Side-chain edits to a nanobody directed at an IDEAL domain-containing protein

The target is an IDEAL domain-containing protein from Bacillales, possibly a single domain of it, with the sequence: MYDYVSVYSDQHYSKKIRTEVIEAFFVETLHFERTSRLKFSKMICGELVTAKGISANQNGNYAFDTLDDVKEINLIEIDIPQASTGQMEDEIEEIVYAIAKEFSWIVDLRE

The starting binder is a nanobody (VHH) of 113 residues: QVQLQESGGGLVQAGGSLRLSCAASGNISGLLIMGWYRQAPGKEREFVAAILRRRVASYADSVKGRFTISRDNAKNTVYLQMNSLKPEDTAVYYCASGGGRYWGQGTQVTVSS

Computed backbone of the complex, before any changes:
Amino acid sequence: MYDYVSVYSDQHYSKKIRTEVIEAFFVETLHFERTSRLKFSKMICGELVTAKGISANQNGNYAFDTLDDVKEINLIEIDIPQASTGQMEDEIEEIVYAIAKEFSWIVDLRE
Amino acid sequence: QVQLQESGGGLVQAGGSLRLSCAASGNISGLLIMGWYRQAPGKEREFVAAILRRRVASYADSVKGRFTISRDNAKNTVYLQMNSLKPEDTAVYYCASGGGRYWGQGTQVTVSS
Repeated sequence: MYDYVSVYSDQHYSKKIRTEVIEAFFVETLHFERTSRLKFSKMICGELVTAKGISANQNGNYAFDTLDDVKEINLIEIDIPQASTGQMEDEIEEIVYAIAKEFSWIVDLRE
Repeated sequence: QVQLQESGGGLVQAGGSLRLSCAASGNISGLLIMGWYRQAPGKEREFVAAILRRRVASYADSVKGRFTISRDNAKNTVYLQMNSLKPEDTAVYYCASGGGRYWGQGTQVTVSS
């Protein structure tokens, strides 16, 4: 059973940021490894934490098979491993907060 | 399983204040983010505020400066302090956690003019 955190541009997903900006931020500032276009990973407390950048429509929906050509995004999803610890949760919290602060985005609970 | 129970709703005059509580019980380990949502009659559910374990995550623009979310991790309880209430804040307020998997039953807040 997986959990995740969403960080997105605004209530209507109306603002987007270029893929290159997001990828540079993840690699250079957050120290993630880019595993493919708009997909990132980082070892945190012995567990692999993964994240992806997404271009969502105004309702927050997206089609998975369209991510390869995405030029700009308005949504980041960070997957939380099942075996999370308090220390891992603190590090994920810092990552989530850094994204939200850098881009003035919303952190939310998504289904 | 996680159970969420809201309390603190009621009727209040415009400009007044209310404090909502959401107590979490059950298998609550790993609840990183908790939040408040609201739904007015005939409208879609609307995000209000979210909090991480150690810090506030987000507020909706419509409530910034008026509402304050807080969390007591020892009690596994999240609070929403609502000040300067307006008639448009009238709604059922829901507590949520677990990536949106767990929801409380809701508590009614009615702000009269």

Residues are numbered sequentially along each chain, without an antibody numbering scheme. All structures and binding outcomes described here are computational estimates, and none has been measured in the laboratory.

The site has three parts. A helical stretch of the target presents the acidic residues E89, D90, E93 and E94 alongside I92, V96 and Y97. A C-terminal loop runs from I106 to E111, and a strand near the N-terminus contributes D3 to V5. In the starting model, the binder's CDR2 lies against the helix, where R54 forms a salt bridge with the target's D90 and R55 pairs with E93 and E94. The binder's I33, Y37, F47, A57 and S58 meet the C-terminal loop, while G99 and R101 of CDR3 reach the target's N-terminus. Each design is made from, and compared with, the best one so far, called the incumbent.

1. R101→D, in CDR3, is predicted to impair binding. The original arginine rests against the target's M1, and the aspartate variant cannot be placed with confidence. A plausible reading is that a short, negatively charged side chain gives up this packing and adds repulsion near an acidic target. The starting design remains the incumbent.

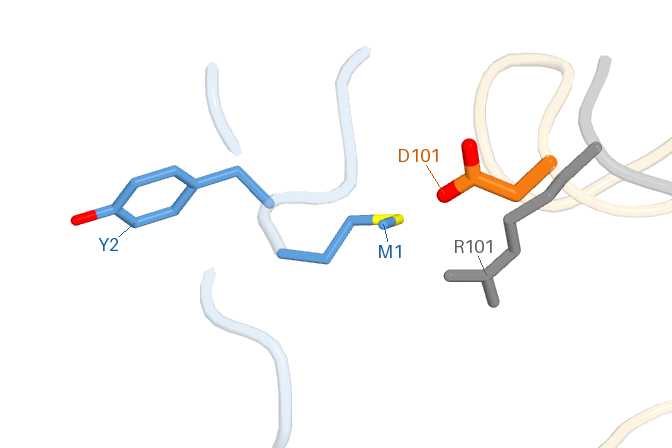
R101→D beside the target's M1 and Y2, with the old side chain in gray, the new one in orange and target residues in blue. Here and below, any dashes link polar atoms that lie close in one sampled model; the description keeps to bonds found in a majority of the models.

2. L32→F, in CDR1, leaves computed binding about the same. The leucine only grazes the target's V5, I80, E89, I92 and E93. A larger ring might be expected to close those gaps, but the variant has no reliable model in which to look for new contacts. The edit is not kept.

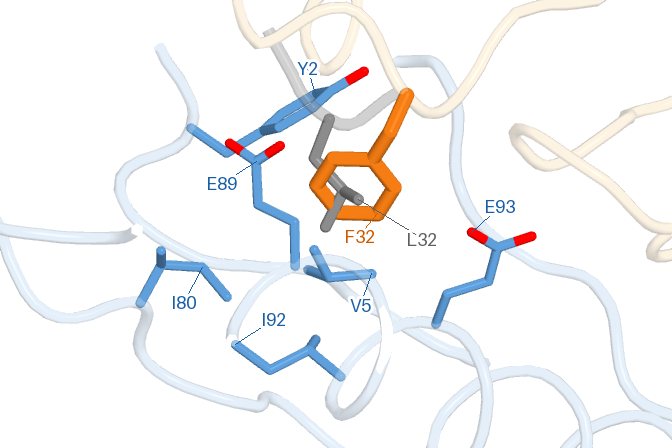
L32→F with the target's V5, I80, E89, I92 and E93.

3. With L52→Y, computed binding goes down. This CDR2 leucine lies against the target's E93, and the position of the tyrosine variant on the target is uncertain. The added bulk or the polar hydroxyl may be hard to accommodate against the helix, although this design cannot distinguish the two. L52 stays.

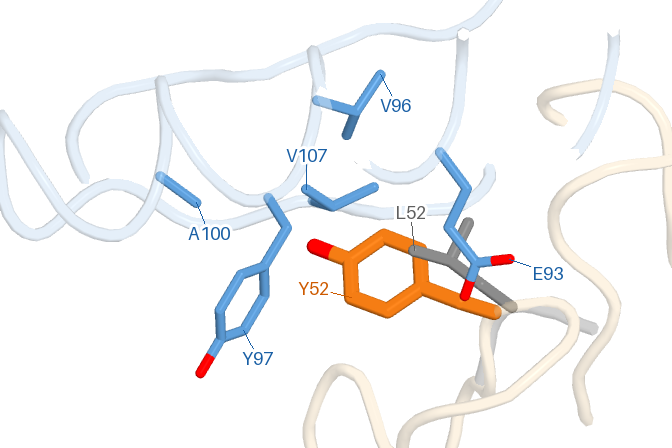
L52→Y near the target's E93, V96, Y97 and V107.

4. The calculation disfavors G30→T. The CDR1 glycine makes only a glancing contact with the target's E89, and no dependable pose emerges for the variant. So light a contact does not explain the loss. Glycine permits backbone angles that a branched residue resists, so the cause may lie in the shape of the loop. G30 is retained.

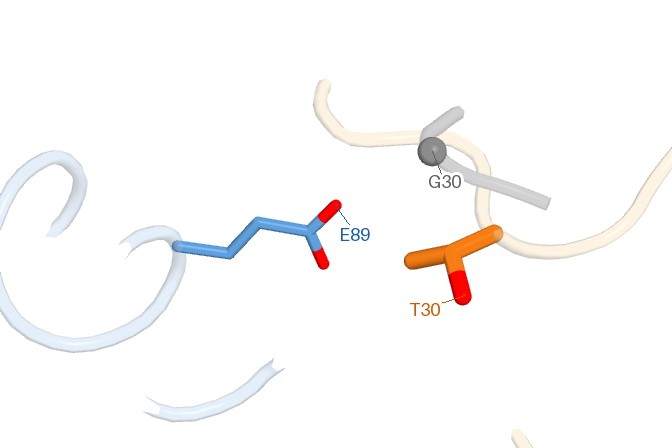
G30→T next to the target's E89.

5. The pair L32→S/R54→S is predicted to weaken binding. In the incumbent, L32 brushes the target around I80 and I92, while R54 in CDR2 packs against D90, forms a salt bridge with it and hydrogen-bonds to E93 through its backbone. The double variant has no trustworthy pose. Two small polar residues probably cover much less of the target, but the loss cannot be assigned to either edit, and both are discarded.

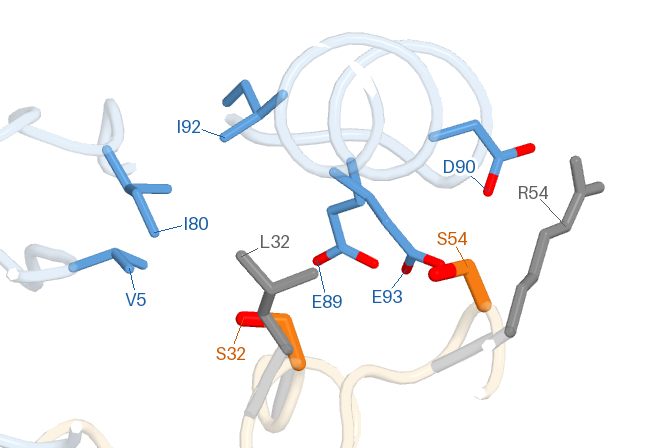
L32→S/R54→S laid onto the earlier design's pose, with the target's I80, E89, D90, I92 and E93.

6. L52→F/S58→D, both in CDR2, makes little difference to computed binding. F52 keeps the leucine's contact with the target's E93 and extends to the hydrophobic V96 and V107. D58 merely skims L109, whereas the serine packed against I106 and hydrogen-bonded to the backbone of V107. The binder's framework also loses its contacts with the target's I106 and D108, while CDR1 gains contacts with E89. Gains and losses may cancel, and the incumbent is unchanged.

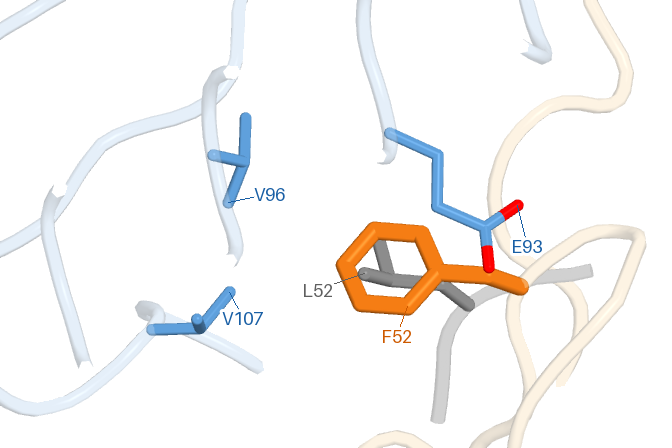
The L52→F edit with the target's E93, V96 and V107.

7. V56→Y is predicted to improve binding. The CDR2 valine hardly reaches the target's Y97, whereas the tyrosine packs against V96, Y97 and V107. An aromatic ring suits this hydrophobic surface and appears large enough to span helix and C-terminal loop. The binder also shifts on the target. In CDR1, G30 and L31 gain backbone hydrogen bonds to the target's S84 and E89, respectively, and L32 settles against I80. The framework residues Y37 and F47 give up contacts with the target's D108 and I106. This design becomes the incumbent.

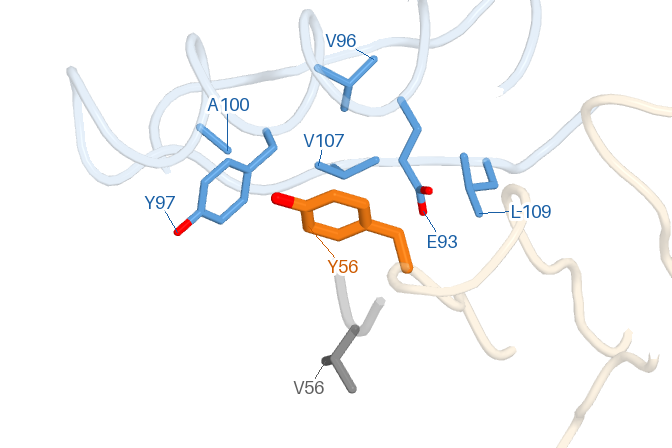
V56→Y among the target's V96, Y97, V107 and L109.

8. L32→F, now made alongside Y56, sends computed binding sharply down. In the shifted pose, L32 sits against the target's I80, E89 and I92, and its backbone hydrogen-bonds to E89. The phenylalanine variant cannot be positioned reliably. The same edit was neutral in design 2, where the leucine was loosely held, which suggests that room for a ring depends on how the surrounding binder is seated. The edit is rejected.

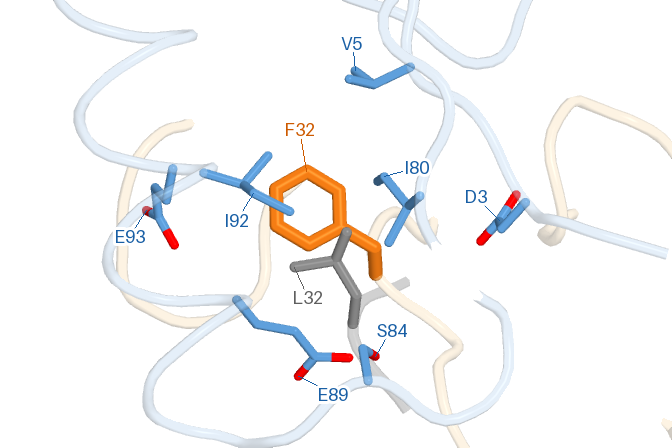
L32→F in the Y56 background, with the target's V5, I80, E89 and I92.

9. A57→T is disfavored by the calculation. At this CDR2 position, alanine and threonine alike make only marginal contact with the target's L109. Elsewhere, the binder's Y37 gains a hydrogen bond to the backbone of the target's E111, and R101 loses one to the backbone of Q82. This exchange offers no clear explanation for the decline. A57 stays.

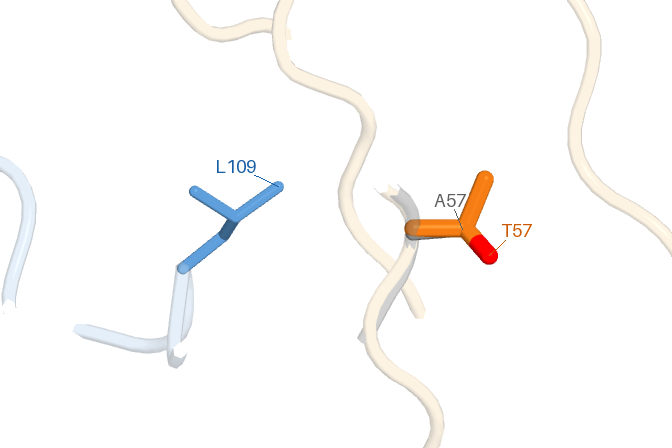
A57→T beside the target's L109.

10. S58→Y is predicted to impair binding severely. In the incumbent, the serine packs against the target's L109 and hydrogen-bonds to its backbone. No convincing pose is found with tyrosine, whose ring may be too large for a position so close to the target's main chain. The edit is dropped.

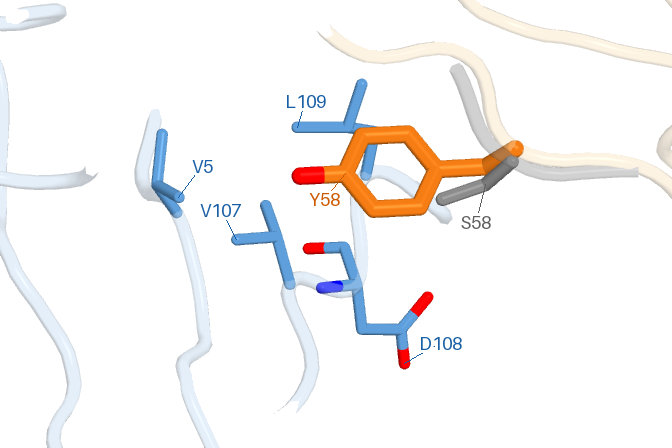
S58→Y laid onto the earlier design's pose, with the target's V107, D108 and L109.

11. Computed binding also falls steeply with S58→L. The serine's contacts with the target's L109 are again at stake, and again the variant's placement is uncertain. Since both an aromatic and an aliphatic replacement fare badly, while the compact aspartate was tolerated as part of design 6, limited space is a reasonable inference. The incumbent keeps S58.

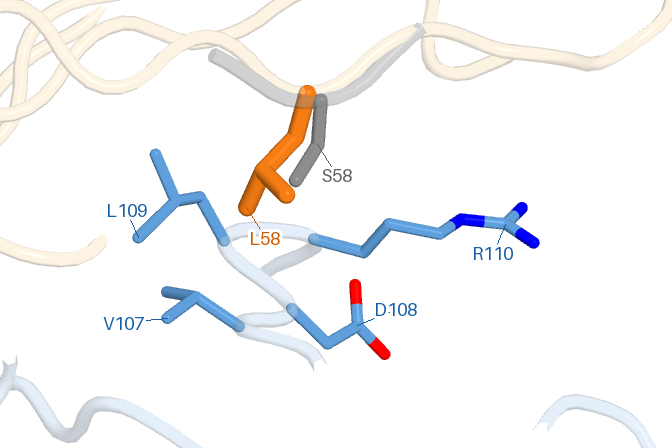
S58→L laid onto the earlier design's pose, with the target's V107, D108, L109 and R110.

12. I33→N, in CDR1, lowers computed binding. The isoleucine packs against the target's V5 and L109, whereas the asparagine retains only a faint contact with L109. A polar amide is probably a poor partner for these aliphatic side chains. The binder's G30, L31 and L32 also lose their backbone hydrogen bonds to the target's S84 and E89, and new bonds from Y37, R53 and Y56 apparently do not compensate. I33 is retained.

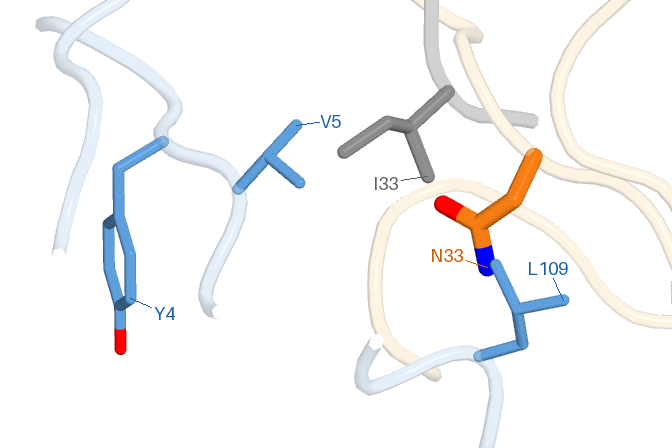
I33→N with the target's Y4, V5 and L109.

13. R54→L is favored by the calculation. The arginine's salt bridge with the target's D90 disappears, but the leucine packs against D90, E93 and E94 and preserves the backbone hydrogen bond to E93. The backbones of the binder's R53 and Y56 now bond to E93 as well, although S58 loses its hydrogen bond to the target's L109 and L52 its packing against V96. Acidic side chains have nonpolar stems, and covering them may be worth more here than an exposed ion pair. This design, carrying L54 and Y56, becomes the incumbent.

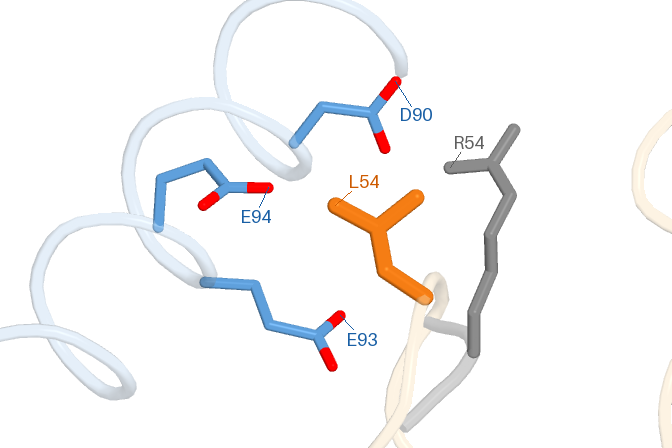
R54→L against the target's D90, E93 and E94.

14. With R55→F/G99→F, computed binding rises by a large margin. In CDR2, F55 gives up the arginine's salt bridge with the target's E94 but keeps the packing against Y97 and the backbone hydrogen bond to E93. In CDR3, F99 packs against the target's D3 and V5, where glycine offered only a backbone hydrogen bond to D3. The framework residue W103 also gains contact with the target's E111. One ring plausibly suits the aromatic Y97 while the other covers part of the strand, but their shares of the gain cannot be separated. Both edits pass into the new incumbent.

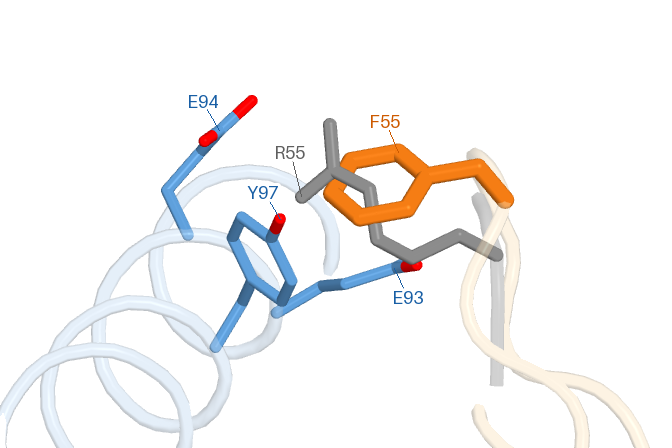
The R55→F edit with the target's E93, E94 and Y97.

15. L32→F/A57→G has no appreciable effect on computed binding. F32 reaches the target's I80, I92 and E93 in addition to E89, which the leucine already contacts, and G57, like the alanine, scarcely meets L109. The binder's F55 gains packing against the target's E94, but S58 loses its packing against L109 and F99 against V5. A ring can therefore be modelled at position 32 in this setting, though the pair brings no net benefit and is not adopted.

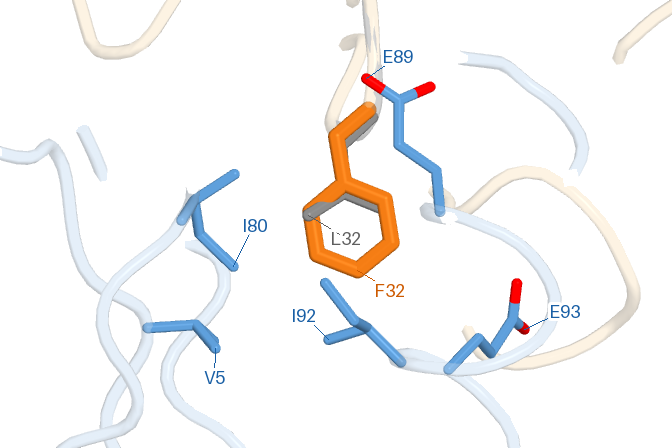
The L32→F edit in this background, with the target's I80, E89, I92 and E93.

16. G30→T/F99→L is strongly disfavored by the calculation. T30, like the glycine, only brushes the target's S84 and E89, while L99 keeps the contact with D3 but loses V5. The binder moves, with Y37 and F47 leaving the target's E111 and R110 for D108 and I106, their partners in the starting model. The smaller side chain at position 99 may anchor CDR3 less well, but G30→T was disfavored by itself in design 4, so the loss cannot be attributed to F99→L alone. Neither edit is kept.

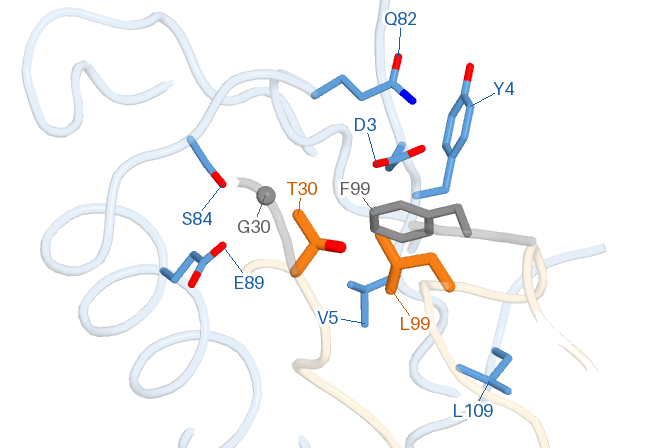
G30→T/F99→L with the target's D3, V5, S84 and E89.

The best design overall is design 14, which differs from the start by R54→L/R55→F/Y-for-V at position 56/G99→F. Its predicted binding is far better than that of the starting nanobody, and its interface is modelled with confidence. Its sequence is: QVQLQESGGGLVQAGGSLRLSCAASGNISGLLIMGWYRQAPGKEREFVAAILRLFYASYADSVKGRFTISRDNAKNTVYLQMNSLKPEDTAVYYCASGFGRYWGQGTQVTVSS

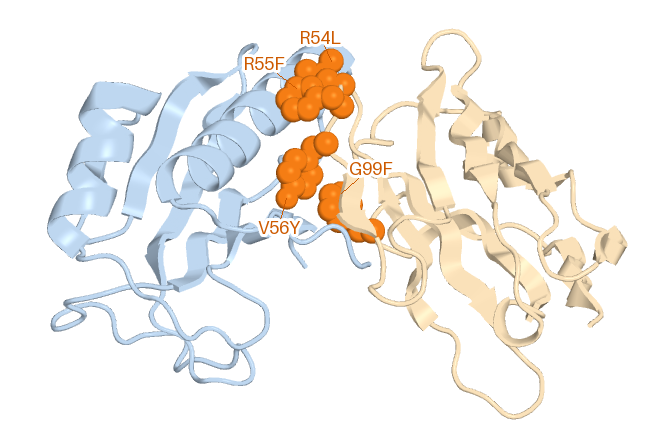
The whole final complex, with the target in pale blue, the binder in pale orange and the side chains that differ from the start as orange spheres.

Against this target, the predictions favor a CDR2 that holds the helix through both backbone and hydrophobic side chains. The backbone of binder residues 53 to 56 hydrogen-bonds to the target's E93. Leucine is favored at position 54, over the target's D90, E93 and E94, and tyrosine at 56, against Y97, V107 and L109. Phenylalanines at 55 and 99 are favored as a pair, meeting the target's Y97 and its D3 and V5, respectively. An acidic surface thus does not call for arginine everywhere, although the final model does use salt bridges from the binder's R53 to D90 and from R101 to D3. The binder's I33 and L52 provide hydrophobic packing against the target's L109, and framework residues Y37, F47 and W103 meet R110 and E111.

The predictions also favor keeping glycine at binder position 30, alanine over threonine at 57, and a small residue at 58. They argue against bulky side chains at 58, asparagine at 33, tyrosine at 52 and aspartate at 101. Leucine remains the safer choice at 32, where phenylalanine brings no predicted gain and in one background a large loss.